User: The target is the protein component of ribonuclease P from Candidatus Nealsonbacteria, and the binder is a 71-residue minibinder.

Target: MLPKINRLKKKKDFEHVLKQGRGLKDGFLSLKFAQNGRDSTRFGFVVGRKVSSKAVIRNKIKRRLRELARVRLGEIKKGFDVVVVAGKGAGVENKEATATIFNHLIIKLLN

Starting binder: HLSDEEWAEIANRLAKKYNAIGKKGSFILIREKDGIALYWLDEDGDLDLVAENFDENISEDELLEAALASQ

Computed backbone of the complex, before any changes:
């Protein structure tokens, strides 16, 4: 489970990343990220309705992405707010592809 | 073209309508490359992309309709 210190929660923090952040994209995942001035990196996760109209399914995909971030948390550079956006193709049946793409994107954040 | 503050005010009014029907959270409106995107942030910090690719001239009523249809 991703620790609370590593979770984006507040509206203004999401707005800042979404408006001002730099973008990276690989396949059906993208990241927006910005420096936060903290000692920790924080994540938010978004799944679009075009992936599924069902909230239960979108929440399952969000939990998958949170676990992928938790596993690599110690490797990720500190001091960033990161919003991960899953688009069309990130369905529950594409677990392995999602993990591969997520790891590719995270590697770009290591440096 | 509306300013970031004007978009924020629209988002706040939309959130008040959701709050009145028992949903706790906030809307976020963002200008993106392909148009305006509408996000819902609940009190647990979960973010949903409600709708996207709106024309910059979209009305508040059209935004409300999209938000209500996403329930």
């Amino acid at each position: 489970m991703l620790p609370k210190i590593n979770r984006l929660k507040k509206k203004k923090d999401f707005e800042h990343v979404l408006k001002q952040g730099r973008g990276l994209k690989d396949g059906f995942l993208s990241l927006k990220f910005a420096q936060n001035g903290r000692d920790s990196t924080r994540f938010g996760f978004v799944v679009g309705r075009k992936v599924s109209s069902k909230a239960v399914i979108r929440n399952k995909i969000k939990r998958r992405l949170r676990e992928l971030a938790r596993v690599r948390l110690g490797e990720i550079k500190k001091g960033f707010d990161v919003v991960v956006v899953a688009g069309k193709g990130a369905g529950v049946e594409n677990k392995e592809a999602t993990a591969t793409i997520f790891n590719h994107l995270i590697i770009k954040l290591l440096n | 073209h509306l300013s970031d503050e004007e978009w924020a005010e629209i988002a706040n009014r939309l959130a008040k309508k959701y709050n009145a029907i028992g949903k706790k959270g906030s809307f976020i409106l963002i200008r993106e490359k392909d148009g305006i995107a509408l996000y819902w942030l609940d009190e647990d910090g979960d973010l949903d992309l409600v709708a996207e690719n709106f024309d910059e001239n979209i009305s508040e009523d059209e935004l409300l309709e999209a938000a209500l249809a996403s329930q």

What is the site like?

Expert: It spans helices, strands and loops, with lysines and arginines surrounding hydrophobic residues such as F14, L18 and V46. All structures here, and all verdicts on binding, are computed rather than measured. Each step modifies the baseline, the best design so far.

User: What consequence do V50Y and S70W have for binding?

Expert: Predicted binding becomes weaker. On the binder's third strand, position 50 loses its faint touch on target R49. In the second helix, W70 keeps serine's packing against R49 and adds a backbone hydrogen bond, but binder S26 leaves target K11. The baseline stays.

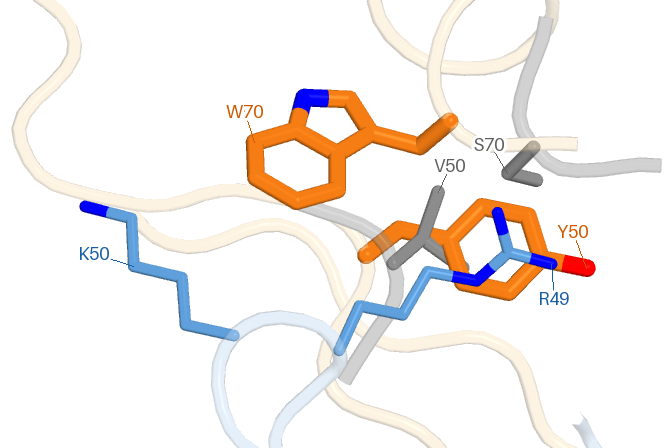
S70W and V50Y near target R49 and K50, with old side chains gray, new ones orange and target residues blue. In every panel, a dashed line is a polar contact in that particular model; the description keeps to bonds found in a majority of the models.

User: Are E9K and A66S likely to hurt the interaction?

Expert: Yes, severely, the predictions say. Neither helix position holds the target before or after, so the contacts do not explain it.

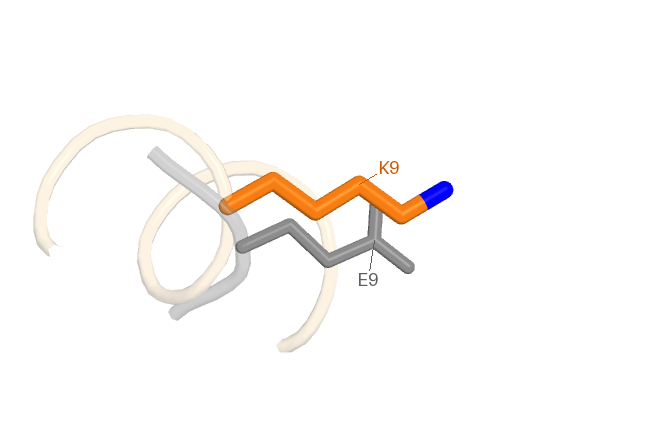
E9K, with no target residue close enough to draw.

User: What is your verdict on I30D?

Expert: Very unfavourable in the model, with no reliable bound pose. This first-strand isoleucine rests against target L18 and K19, a hydrophobic contact that a short, charged aspartate probably cannot supply.

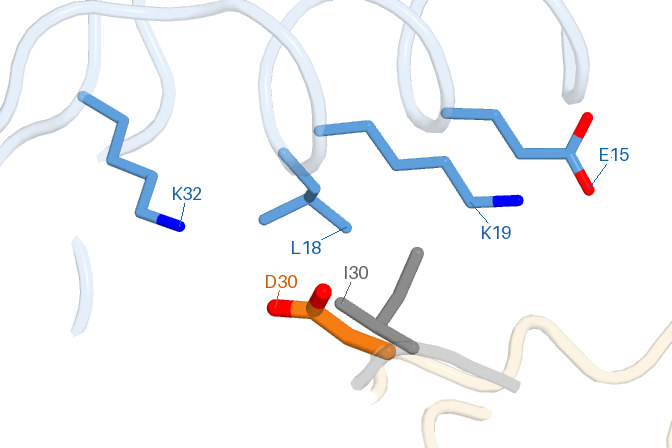
I30D beside target E15, L18, K19 and K32.

User: Do L29K and L47Q give stronger binding than the baseline?

Expert: No, predicted binding falls sharply, and the complex cannot be modelled with confidence. First-strand L29 only grazes target K19, whereas third-strand L47 covers target F14 and V46. Making that contact polar may be costly, though either replacement could be responsible.

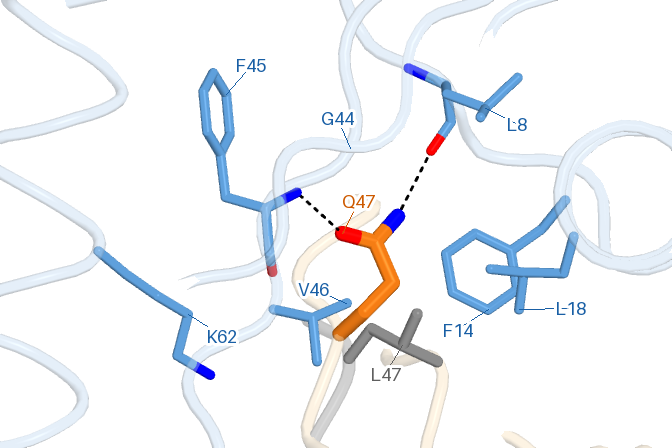
L47Q near target F14, V46 and K62.

User: Identify the impact of L41Y.

Expert: Predicted binding strength increases. The second-strand leucine packs against target K11 and F14. Tyrosine keeps both, reaches K10, and hydrogen-bonds to the backbone of K9 and K11, so a ring tipped with a hydroxyl seems to suit this spot. Elsewhere, binder Y18, S26 and L49 gain hydrogen bonds to target R49, K11 and V47, respectively. This becomes the baseline.

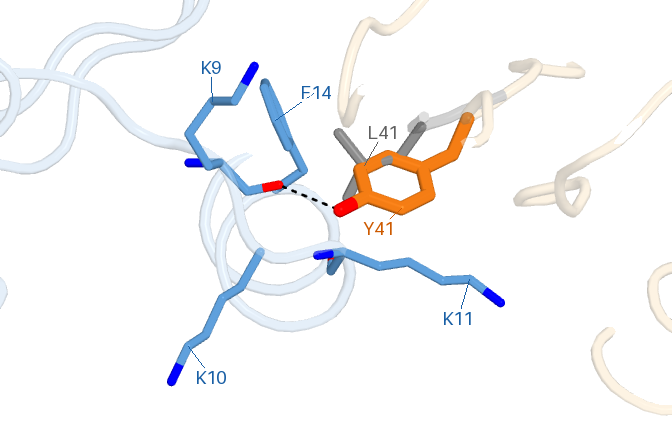
L41Y among target K9, K10, K11 and F14.

User: Do D46S and L49N strengthen or weaken the complex?

Expert: They are predicted to weaken it greatly. On the third strand, position 46 only skims the target with either residue. Binder L49 lies against target G48 and pairs backbone to backbone with V47 and R49. Asparagine loses these contacts, which may explain the drop.

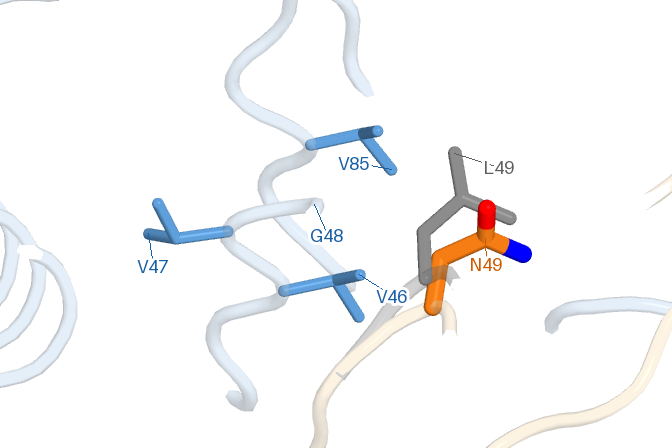
L49N near target V46, V47, G48 and V85.

User: What follows from Y41A with L47R?

Expert: Much weaker predicted binding. Alanine gives up all of tyrosine's contacts. Binder R47 keeps target F14 and hydrogen-bonds to the backbone of L8 and K9, but loses V46. The new bonds apparently cannot offset the combined losses.

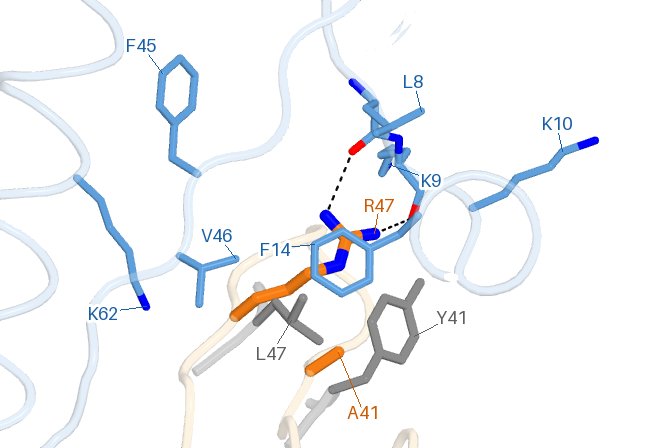
L47R and Y41A near target L8, K9, F14 and V46.

User: Is Y39D likely to hurt?

Expert: Yes, badly: the prediction yields no trustworthy pose. This second-strand ring covers target L18 and V46, and aspartate would presumably put a charge against that nonpolar surface.

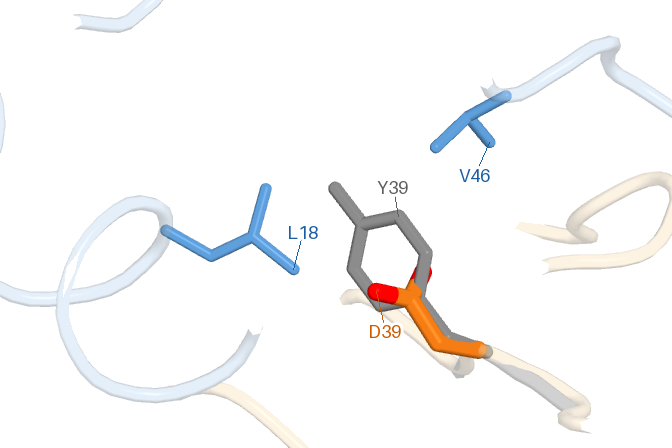
Y39D, overlaid on the earlier design's pose, near target L18 and V46.

User: How do you judge I28M with D46E?

Expert: Favourable; predicted binding goes up. First-strand methionine keeps isoleucine's contacts with target K11 and E15 and adds F14. Glutamate, one carbon longer than aspartate, turns glancing contacts into salt bridges with target K62 and R66. Extra reach may help at either position, and both carry forward.

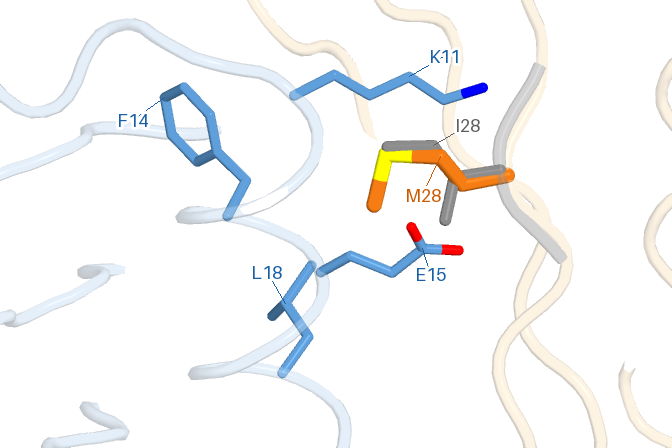
I28M beside target K11, F14, E15 and L18.

User: Do E32D and L49Y improve on that baseline?

Expert: No, modelled binding weakens greatly. First-strand position 32 loses a marginal contact with target K32. Binder Y49 adds packing on target V46 and V85 but loses the backbone bond to V47, perhaps because its bulk disturbs the strand pairing.

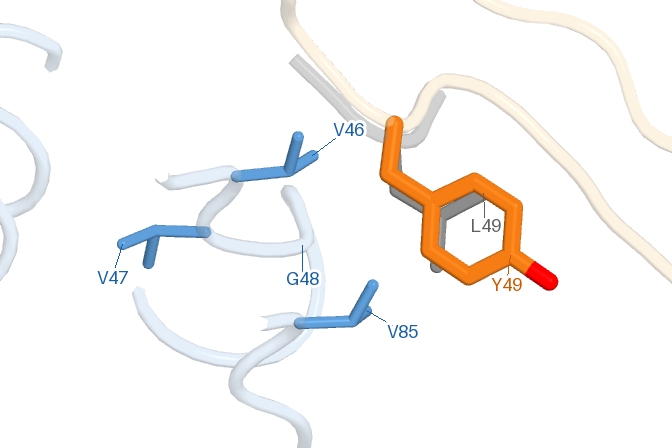
L49Y near target V46, V47, G48 and V85.

User: Identify the effect of Y39W.

Expert: Predicted binding strength decreases. Tryptophan covers target L18 and V46 as tyrosine does, but binder L47 loses its backbone bond to target K62, and binder D48 its salt bridge to target R58. The larger ring may shift the interface.

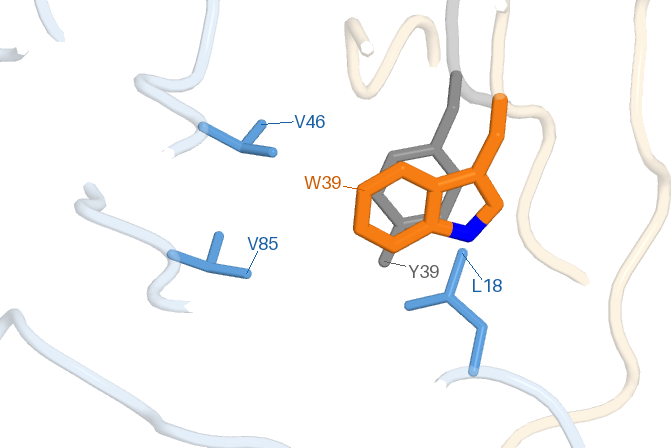
Y39W near target L18, V46 and V85.

User: Do W40Y and D48W strengthen or weaken the complex?

Expert: They strengthen it in the model. Second-strand position 40 merely loses a faint contact with target R49. Third-strand position 48 trades salt bridges to target R49, R58 and K62 for packing against V47, R58, N59 and K62. Arginine and lysine have long hydrocarbon stems that can cradle a ring, a plausible explanation, although neither replacement is tried alone. Both join the baseline.

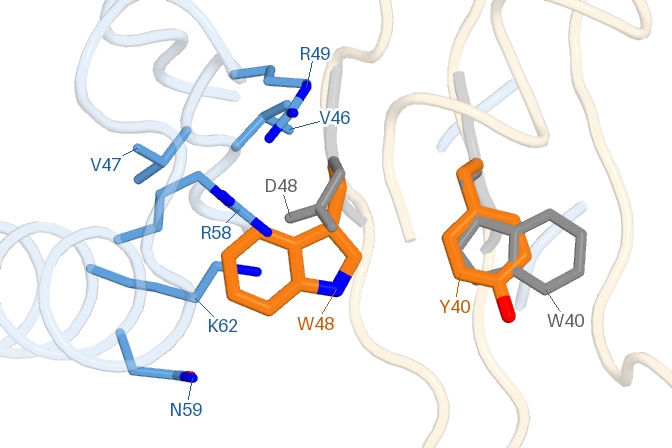
D48W and W40Y near target V47, R49, R58, N59 and K62.

User: What consequence does Y41E have?

Expert: Predicted binding becomes far weaker. Despite the nearby target lysines, glutamate only brushes K11, and the ring's packing and hydrogen bonds are gone. Opposite charge alone seems insufficient.

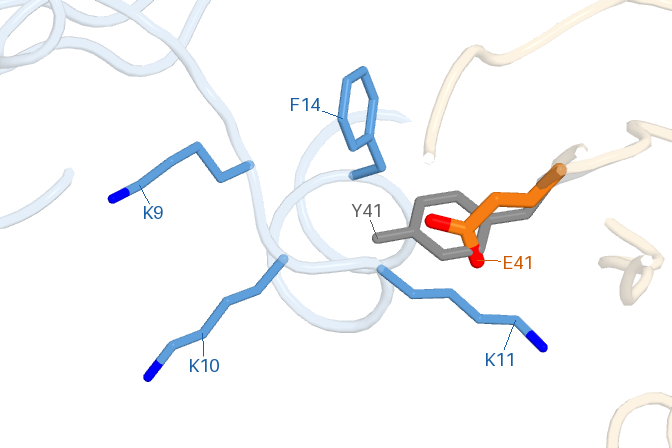
Y41E among target K9, K10, K11 and F14.

User: Would Y41R hurt the interaction?

Expert: Yes, a large loss is expected. Arginine keeps the bond to target K9's backbone and packs on K11, but loses K10, F14 and the bond to K11's backbone. Length apparently cannot substitute for the ring.

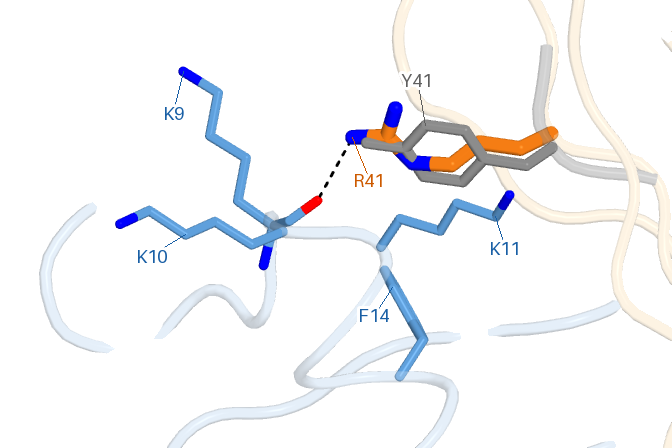
Y41R among target K9, K10, K11 and F14.

User: What verdict do D4T and L49I get?

Expert: Very unfavourable; computed binding drops. First-helix position 4 grazes target K19 either way. Binder I49 touches target V46 but loses leucine's G48 contact and backbone pairing, and binder W48 leaves target V47. This suggests that shape matters here as well as hydrophobicity.

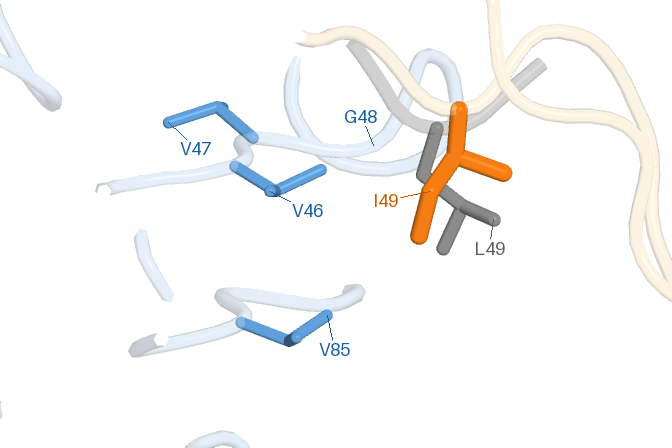
L49I near target V46, V47, G48 and V85.

User: Do D44T and L47Q bind more strongly than the baseline?

Expert: No, far more weakly in the predictions. Loop position 44 loses its backbone bond to target K9. Binder Q47 retains target F14 and the backbone bond to K62 but loses V46. Binder Y41 also loses its hydrogen bonds, so the disruption spreads, and either replacement could be the cause.

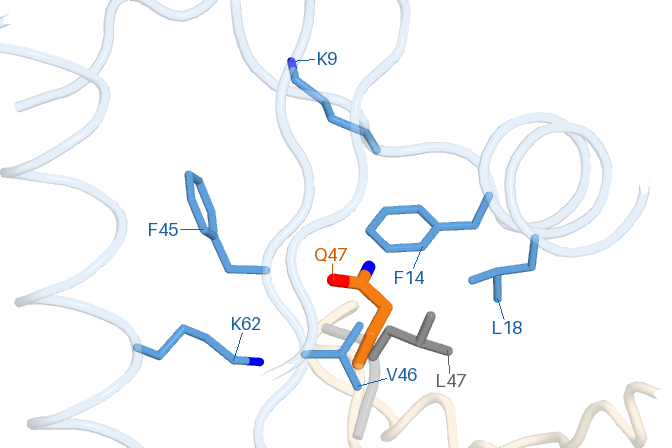
L47Q near target F14, V46 and K62.

User: Identify the impact of Y41Q with E46D.

Expert: Predicted binding strength decreases sharply. Glutamine, like arginine, keeps the bond to target K9 and packing on K11 but misses K10 and F14. The shorter aspartate bridges to target R66 but no longer K62. Both losses may contribute.

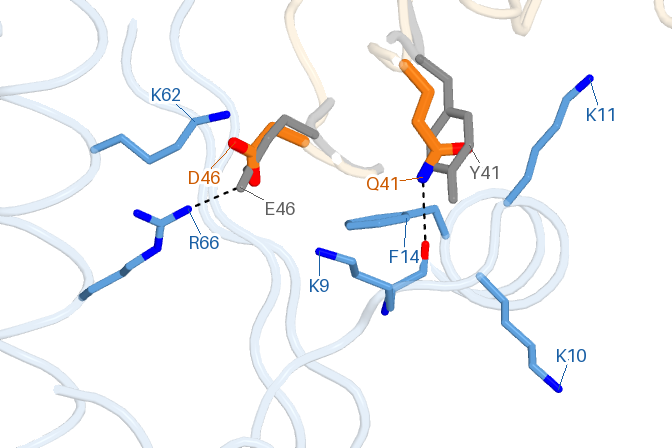
Y41Q and E46D near target K9, K10, K11, F14, K62 and R66.

User: Which design is best overall?

Expert: The one carrying I28M, W40Y, L41Y, D46E and D48W. It is predicted to bind far better than the start, with a confidently modelled interface.

Final binder: HLSDEEWAEIANRLAKKYNAIGKKGSFMLIREKDGIALYYYDEDGELWLVAENFDENISEDELLEAALASQ

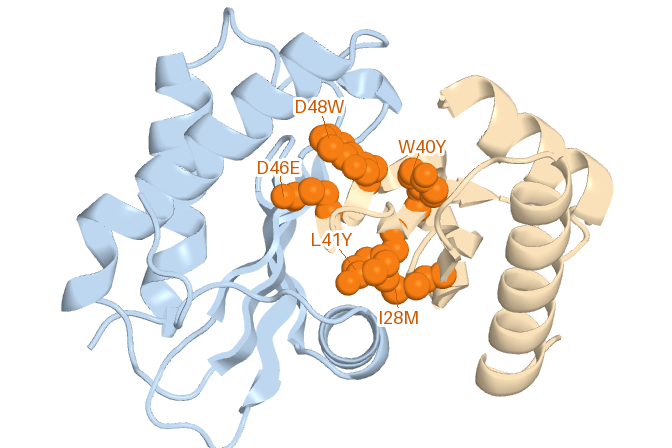
The final complex, with the target pale blue, the binder pale orange and side chains that differ from the start as orange spheres.

User: What does this target want from a binder?

Expert: The predictions favor strands that cover its hydrophobic patch: binder I30 on target L18 and K19, Y39 on L18 and V46, and L47 on F14 and V46. They favor tyrosine at binder position 41, combining packing with hydrogen bonds to the target backbone, and leucine at 49, where the binder pairs with target V47 and R49.

With less certainty, because these replacements come in pairs, they favor methionine at 28 against target K11 and E15, glutamate at 46 reaching target K62 and R66, and tryptophan at 48 against target R58 and K62.

They argue against aspartate at 30 or 39, a larger ring at 39, and small or charged residues at 41. Polar residues at 47, and asparagine, tyrosine or isoleucine at 49, also fare poorly, though always alongside another replacement. Even on this positively charged target, acidic side chains appear to be no substitute for close packing.